The target is a heme NO-binding domain-containing protein from Halobacteriales.

Target sequence: MHGIIHKSLKSYVEAELPEEDWDEVMDAAGIEPKLYLPVSHYPDEEVTALLETLAERNDRSEPALQEDFGEFLAPELLDTFKAHVRDDWRTADVLENLETIYAELDGDDDEAFPPDVDAERVDGDVVTLVYPSGNELCPLGKGIVRGIAASRDEAASIDEAACLLDGDDRCELTVTVE

Starting minibinder: SLYGLTELERLSLYEAMEYYEARERKEGPEGVRREVRRTLEKEFSPEFVELVMSMIDYYDDYIREYRLLN

Backbone model:
């Protein structure tokens, strides 16, 4: 997980969960404070532990919290990397170009970023997304898609074609843009 | 950017400054400075690292002056 995700989670908590104290959340998740650099990699379990802790402390399901965070995260990332996002792109265009948009984070070829997102436009308004989610982060991806659609003033319906319960370590989403 | 920094350099500068501001009083500025330097050195050029450390120095001078007056 890139450090920009950790930073964005802190920003989400400060904006949307104002009753929470970030240092208390970190402590409850068993994570010692450290400097998170956007380009650097950190253990995925730090983000999953933080999401688990936040869900418990706020009486929310983890999937619901992940979707909310993803909706917050998407427009912030698009703004951060707006030099790589064309003004005339619609949701499907953004989804097809995720690798290009986040290219500055990719210090490791072939590995890593949500950058292993395989996006295929099946129809003018339908995109399939396939990406790894070894730690139950499929709802985060759904939230990101919704956040992208909202940033483009579009509605998106999402059908989850693959899940972790089938023994697959991948998330498969079919996104229909209205 | 206007400063000639890459996007990741600019973000990392902001993260380093914010981290230092949040921790220096509680954990001691010397230890936090050392941590920031070591962390940046893993990813960035010496020139960028020294830029960040000089901005931390300016922050320290400013905030110490402010605290003495208030």
């Amino acid at each position: 997980m890139h450090g920009i995700i950790h930073k964005s989670l802190k920003s989400y908590v400060e904006a949307e969960l104002p009753e929470e104290d970030w240092d208390e959340v970190m402590d409850a998740a068993g994570i010692e404070p450290k400097l998170y650099l956007p380009v650097s990699h950190y253990p995925d379990e730090e983000v999953t532990a933080l999401l688990e802790t936040l869900a418990e402390r706020n009486d929310r399901s983890e999937p619901a919290l992940q979707e909310d965070f993803g909706e917050f995260l998407a427009p912030e990332l698009l703004d951060t990397f707006k030099a790589h996002v064309r003004d005339d792109w619609r949701t499907a265009d953004v989804l097809e170009n995720l690798e290009t948009i986040y290219a500055e984070l990719d210090g490791d070829d072939d590995e890593a970023f949500p950058p292993d997102v395989d996006a295929e436009r099946v129809d003018g308004d339908v995109v399939t997304l396939v990406y790894p989610s070894g730690n139950e982060l499929c709802p985060l991806g759904k939230g990101i898609v919704r956040g992208i659609a909202a940033s483009r003033d579009e509605a998106a319906s999402i059908d989850e074609a693959a899940c972790l319960l089938d023994g697959d370590d991948r998330c498969e989403l079919t996104v229909t843009v209205e | 950017s206007l400063y000639g920094l890459t996007e990741l350099e600019r973000l990392s500068l902001y993260e380093a400054m914010e981290y230092y501001e949040a921790r220096e009083r509680k954990e001691g500025p010397e230890g936090v400075r050392r941590e920031v330097r070591r962390t940046l050195e893993k990813e960035f050029s010496p020139e960028f690292v020294e830029l960040v450390m000089s901005m931390i120095d300016y922050y320290d001078d400013y905030i110490r002056e402010y605290r003495l007056l208030n």

All structures and binding outcomes here come from computation, not measurement.

The first mutant is E15K/E18Y/R23K/E35D. The binder's Glu15 and Arg23 form salt bridges with target Lys7 and Asp23, respectively, while its Glu18 grazes target Lys10 and its Glu35 the Pro33–Leu35 loop. Predicted binding is much weaker than for the parent, here the starting design. No reliable pose emerges, though a lysine facing target Lys7 plausibly brings repulsion.

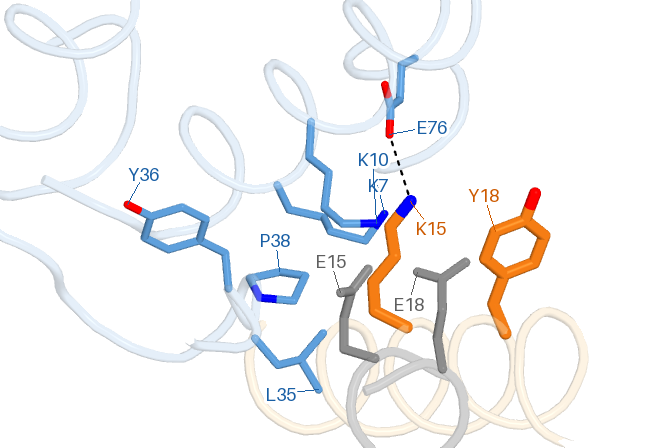
E15K and E18Y near target Lys7 and Lys10, with old side chains gray, new ones orange and target residues blue. The close-ups each come from a single predicted structure, whose polar contacts are dashed; the text goes by what most predictions agree on, which may be fewer bonds.

A16G/Y19W changes Ala16, which brushes target Leu35, and Tyr19, which rests against target Lys34 and Leu35. This is a far poorer predicted binder, with no dependable placement. Glycine may loosen the helix, or tryptophan may fit the loop badly.

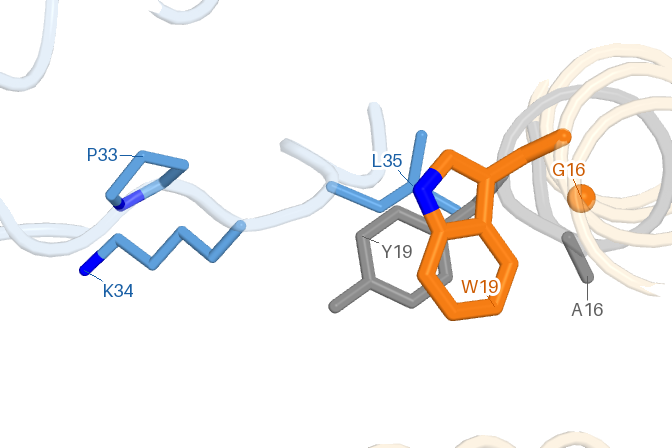
Y19W and A16G beside target Pro33, Lys34 and Leu35.

E7L/S12L/E18R/Y19D alters Tyr19 along with residues lightly touching the target: Glu7 at Thr80, Ser12 at Leu37 and Pro38, and Glu18 at Lys10. The set is predicted to be very harmful. The pose is uncertain, but losing the aromatic ring is one suspect.

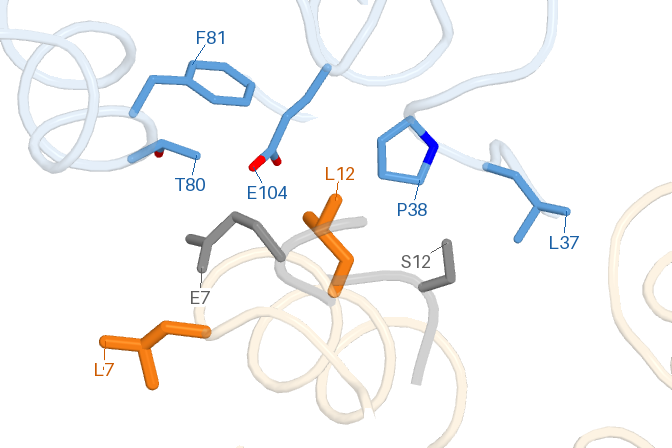
S12L and E7L, overlaid on the parent's pose, near target Leu37, Pro38 and Thr80.

E15R/R23E reverses the charges that pair with target Lys7 and Asp23. Predicted binding is far weaker, and the docking is unclear. Each new side chain would face a like charge, a likely cost.

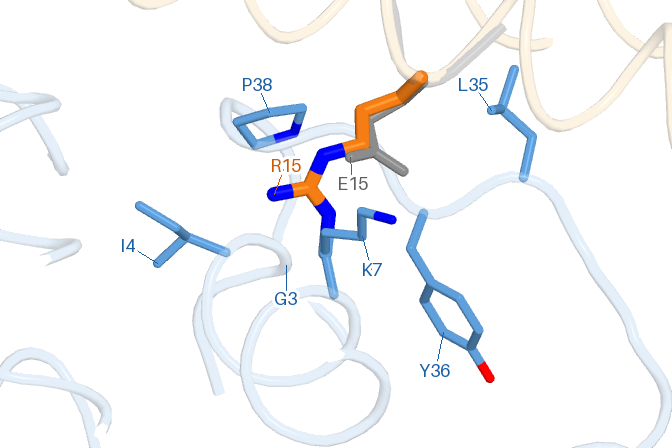
E15R near target Lys7 and Pro38.

E15T/E35L/T39Y replaces the Lys7 partner Glu15, the peripheral Glu35, and Thr39, which lies against target Leu35 and Leu37. It is predicted to be harmless but no real help, so the parent stays. Thr15 touches target Lys7 and Pro38, Tyr39 meets target Lys34 and Leu35, and the binder's Leu35 has no lasting contact. The binder's Ser12 gains a hydrogen bond to the target's Val39 backbone, while its Tyr19 loses target Lys34. The Lys7 salt bridge seems dispensable, perhaps offset by new packing.

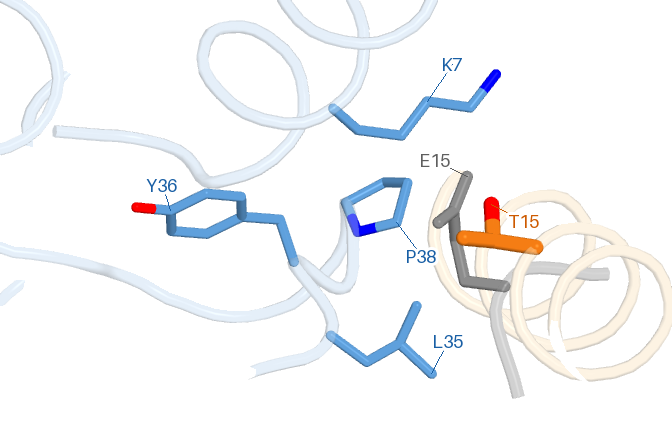
E15T beside target Lys7 and Pro38.

E7Q/E15K/T39V/E43Q revisits the residues at target Thr80, Lys7 and Leu35, and adds Glu43, which lies on target Leu37, Val39 and Ser40 and hydrogen-bonds to the serine. The mutant is a much poorer predicted binder and cannot be placed reliably. Repulsion at position 15 is again possible.

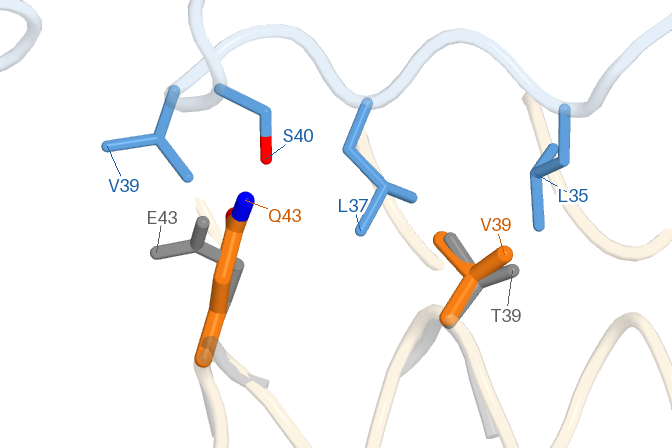
E43Q and T39V, overlaid on the parent's pose, along target Leu35, Leu37, Val39 and Ser40.

In E7D/E15A/A16Y/E43M, the old residues contact target Thr80, Lys7, Leu35 and Ser40, respectively. Predicted binding becomes much weaker, without a trustworthy pose. Methionine would be a poor hydrogen-bond partner for the serine, and tyrosine may crowd the space alanine occupied.

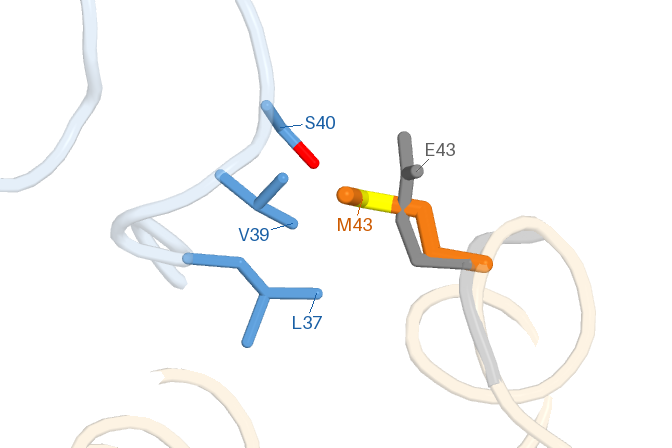
E43M, overlaid on the parent's pose, near target Leu37, Val39 and Ser40.

L11A/E15L/V36A/E43L changes Leu11, which skims target Ile4, Pro38 and Thr80, and Val36, which sits on target Leu35, plus the glutamates at target Lys7 and Ser40. This is predicted to be severely harmful. The complex is poorly defined, but the alanines would leave less hydrophobic surface to bury.

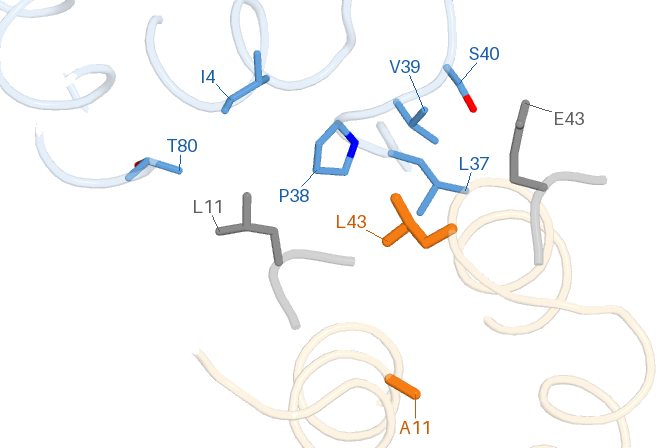
E43L and L11A, overlaid on the parent's pose, near target Ser40 and Pro38.

Y19W/E35W/T39L changes residues that all border target Leu35. The result is a far poorer predicted binder with no settled pose. Every replacement is larger, so crowding is possible, although position 39 has accommodated tyrosine.

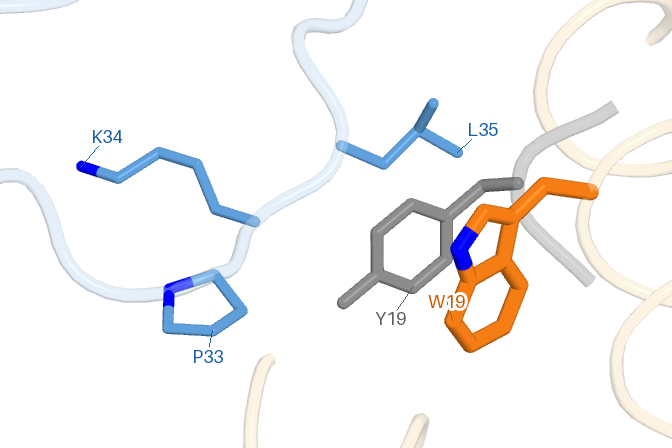
Y19W next to target Pro33, Lys34 and Leu35.

L8E/E18D/Y19S/E43D replaces Leu8, which nestles against target Val39, Glu104 and Leu105, and shortens the side chains at target Lys10, Leu35 and Ser40. Predicted binding is far weaker. No pose is convincing, but a carboxylate should suit this greasy spot beside an acid badly.

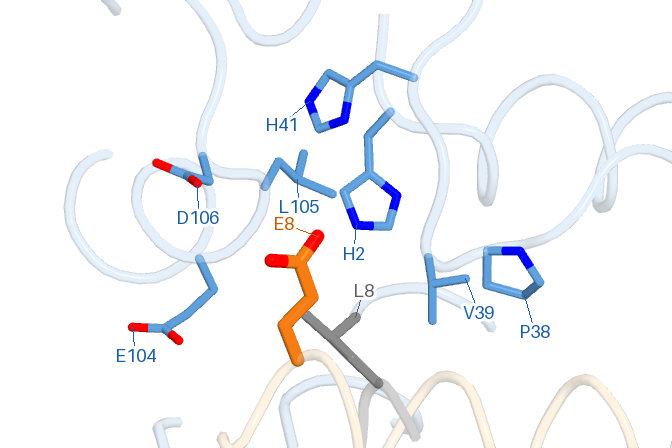
L8E near target Val39, Glu104 and Leu105.

E7P/Y14L/T39V/E43N alters the contacts with target Thr80, Leu37 and Ser40, along with Tyr14, which has no persistent partner. The combination is predicted to be harmful, if less drastically, and its placement is doubtful. Asparagine may fall short of the serine.

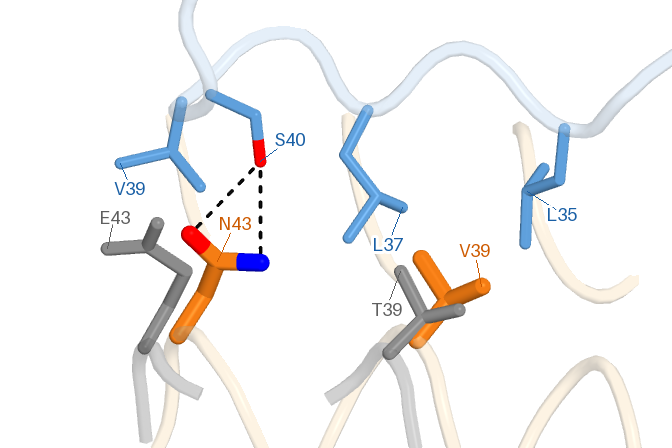
E43N and T39V along target Leu35, Leu37, Val39 and Ser40.

E7L/E18Y/T39S/L40W changes the glutamates grazing target Thr80 and Lys10, plus Thr39 and Leu40, which both cover target Leu37. It is a much poorer predicted binder, lacking a credible pose. Trimming one residue and enlarging its neighbor may spoil the fit around that leucine.

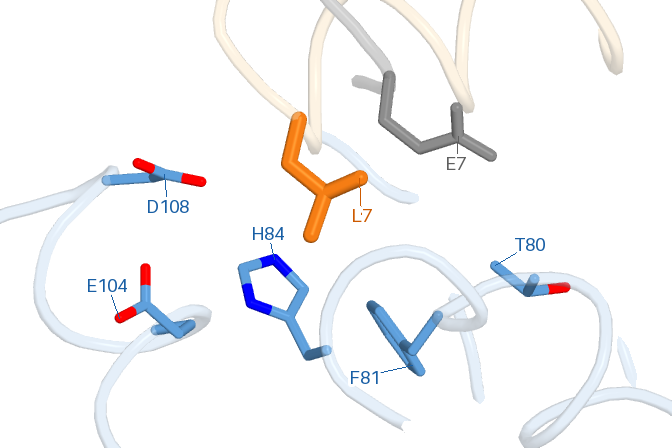
E7L near target Thr80 and Phe81.

E7Y/R23L/E43Q replaces the charged residues at target Thr80, Asp23 and Ser40. Predicted binding is much weaker, and the docking is unresolved. Leucine would offer the aspartate no polar partner, which may contribute.

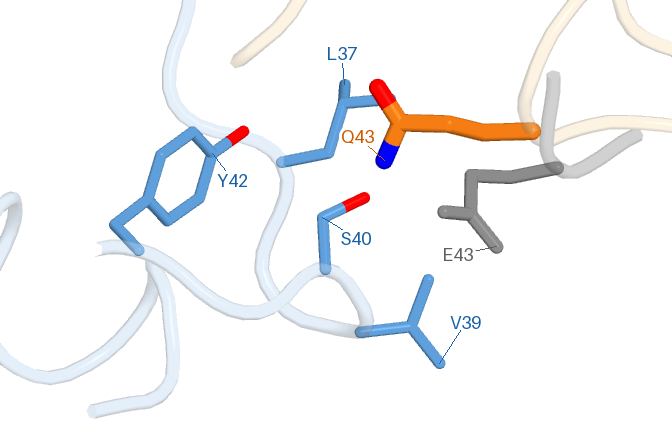
E43Q, overlaid on the parent's pose, near target Val39 and Ser40.

L11V/R23A/E35D shortens the residues at target Pro38, Asp23 and Lys34. These mutations are predicted to be very harmful, leaving no reliable pose. The smaller side chains may simply fail to reach.

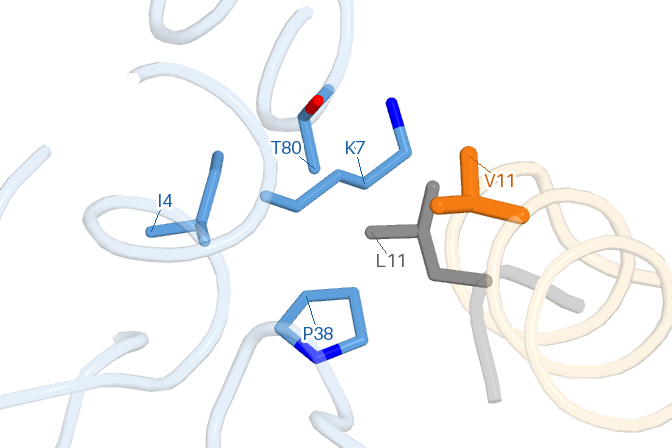
L11V among target Ile4, Lys7, Pro38 and Thr80.

E15D/E18I/Y19H/E43R changes the partners of target Lys7, Lys10, Leu35 and Ser40. Here predicted binding is far weaker, with an uncertain pose. Every replacement of Tyr19 or Glu43 so far has accompanied a loss, suggesting both matter, though neither has been changed alone.

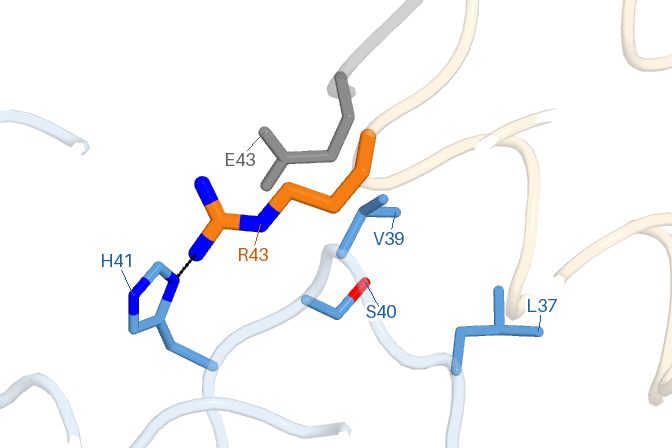
E43R near target Val39, Ser40 and His41.

L11I/R23Q changes Leu11, in loose contact with target Ile4, Pro38 and Thr80, and Arg23, which pairs with target Asp23 and leans on Pro33. This mutant is a better predicted binder and becomes the parent. Ile11 settles against target Lys7 and Pro38, while Gln23 only brushes target Pro33. The binder's Leu8 trades target Leu105 for Pro38, and its Glu7 nears the like-charged target Asp79. The salt bridges to target Lys7 and Asp23 both disappear, so snugger packing around the proline may outweigh them, though the mutations cannot be credited separately.

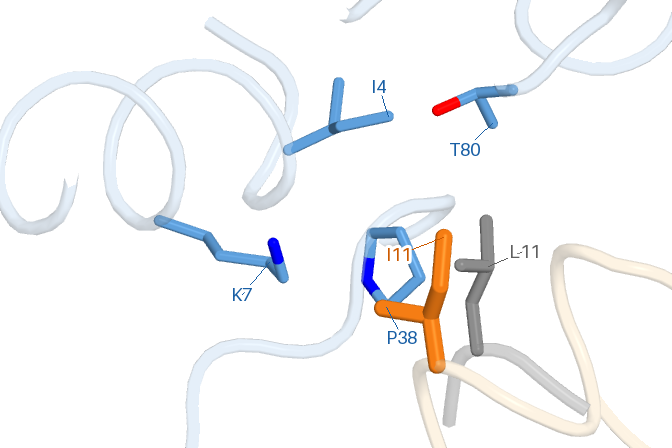
L11I among target Ile4, Lys7, Pro38 and Thr80.

T6S/E27Q/F44Y alters Thr6 and Glu27, neither in steady contact, and Phe44, which grazes target Leu37. The set is predicted to be helpful and is carried forward. Tyr44 now lies against target Val39, Ser6 and Gln27 still have no steady partner, and the binder's Glu7 is no longer close to target Asp79. Added packing and less repulsion could both contribute.

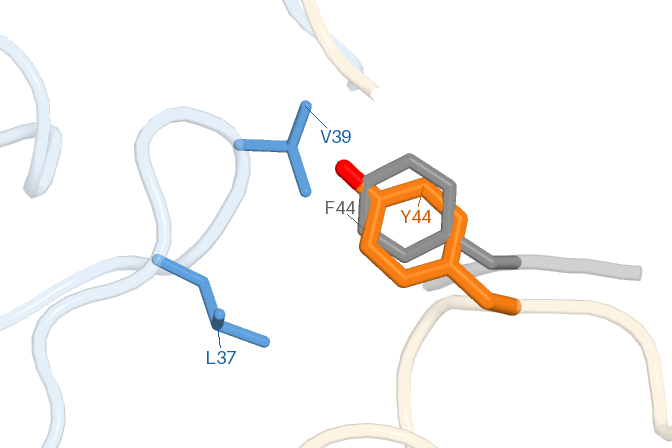
F44Y beside target Leu37 and Val39.

E7N/E15S/E18D/A22G comes next. In the current parent, Glu7 rests on target Thr80, Glu15 on target Lys7, Glu18 forms a salt bridge with target Lys10, and Ala22 has no regular contact. Predicted binding is stronger, and the mutations are kept. Asn7 hydrogen-bonds to the backbone of target Asp79 and Thr80. Asp18 retains the salt bridge despite nearby target Glu14, while Ser15 and Gly22 touch only lightly. The binder's Tyr19 and Gln23 gain hydrogen bonds to the target's Pro33 backbone and Asp23, respectively. These bonds probably help, but no single mutation is isolated.

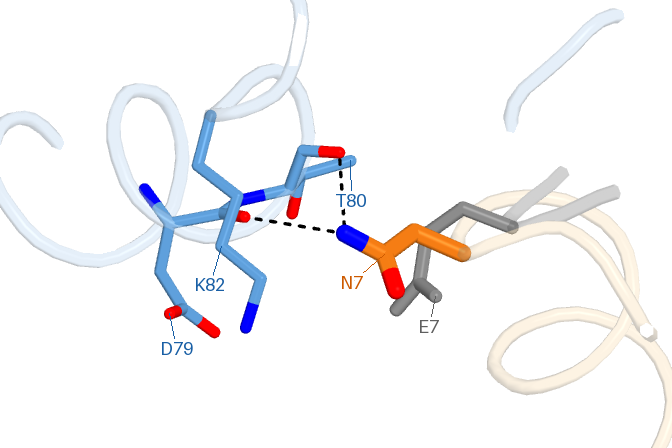
E7N near target Asp79, Thr80 and Lys82.

The best design overall carries T6S/E7N/L11I/E15S/E18D/A22G/R23Q/E27Q/F44Y. It is a far better predicted binder than the start, with a confidently modelled interface.

Final sequence: SLYGLSNLERISLYSAMDYYEGQERKQGPEGVRREVRRTLEKEYSPEFVELVMSMIDYYDDYIREYRLLN

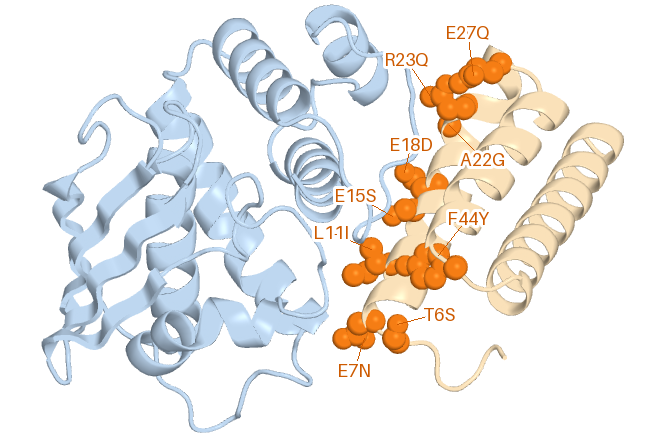
The final complex, with the target pale blue, the binder pale orange and side chains that differ from the start as orange spheres.

The predictions favor a binder that covers the target's Pro33–Ser40 loop with well-fitted, largely nonpolar side chains. On the binder's first helix, Leu8 and Ile11 cover target Pro38, and Tyr19 lies along target Pro33–Leu35. The binder's Val36, Thr39 and Leu40 cover target Leu35 and Leu37, its Tyr44 meets target Val39, and its Glu43 hydrogen-bonds to target Ser40.

Around this core, the predictions favor polar residues: a neutral amide at binder position 7 for the target's Asp79–Thr80 backbone, a small hydroxyl side chain at 15, an acid at 18 for target Lys10, and Gln23 and Lys26 for target Asp23. The starting salt bridges need not be preserved. They disfavor positive charge opposite target Lys7, an acid at binder position 8, smaller side chains at 11, and replacing Tyr19 or Glu43, although each warning rests on mutants with several simultaneous changes.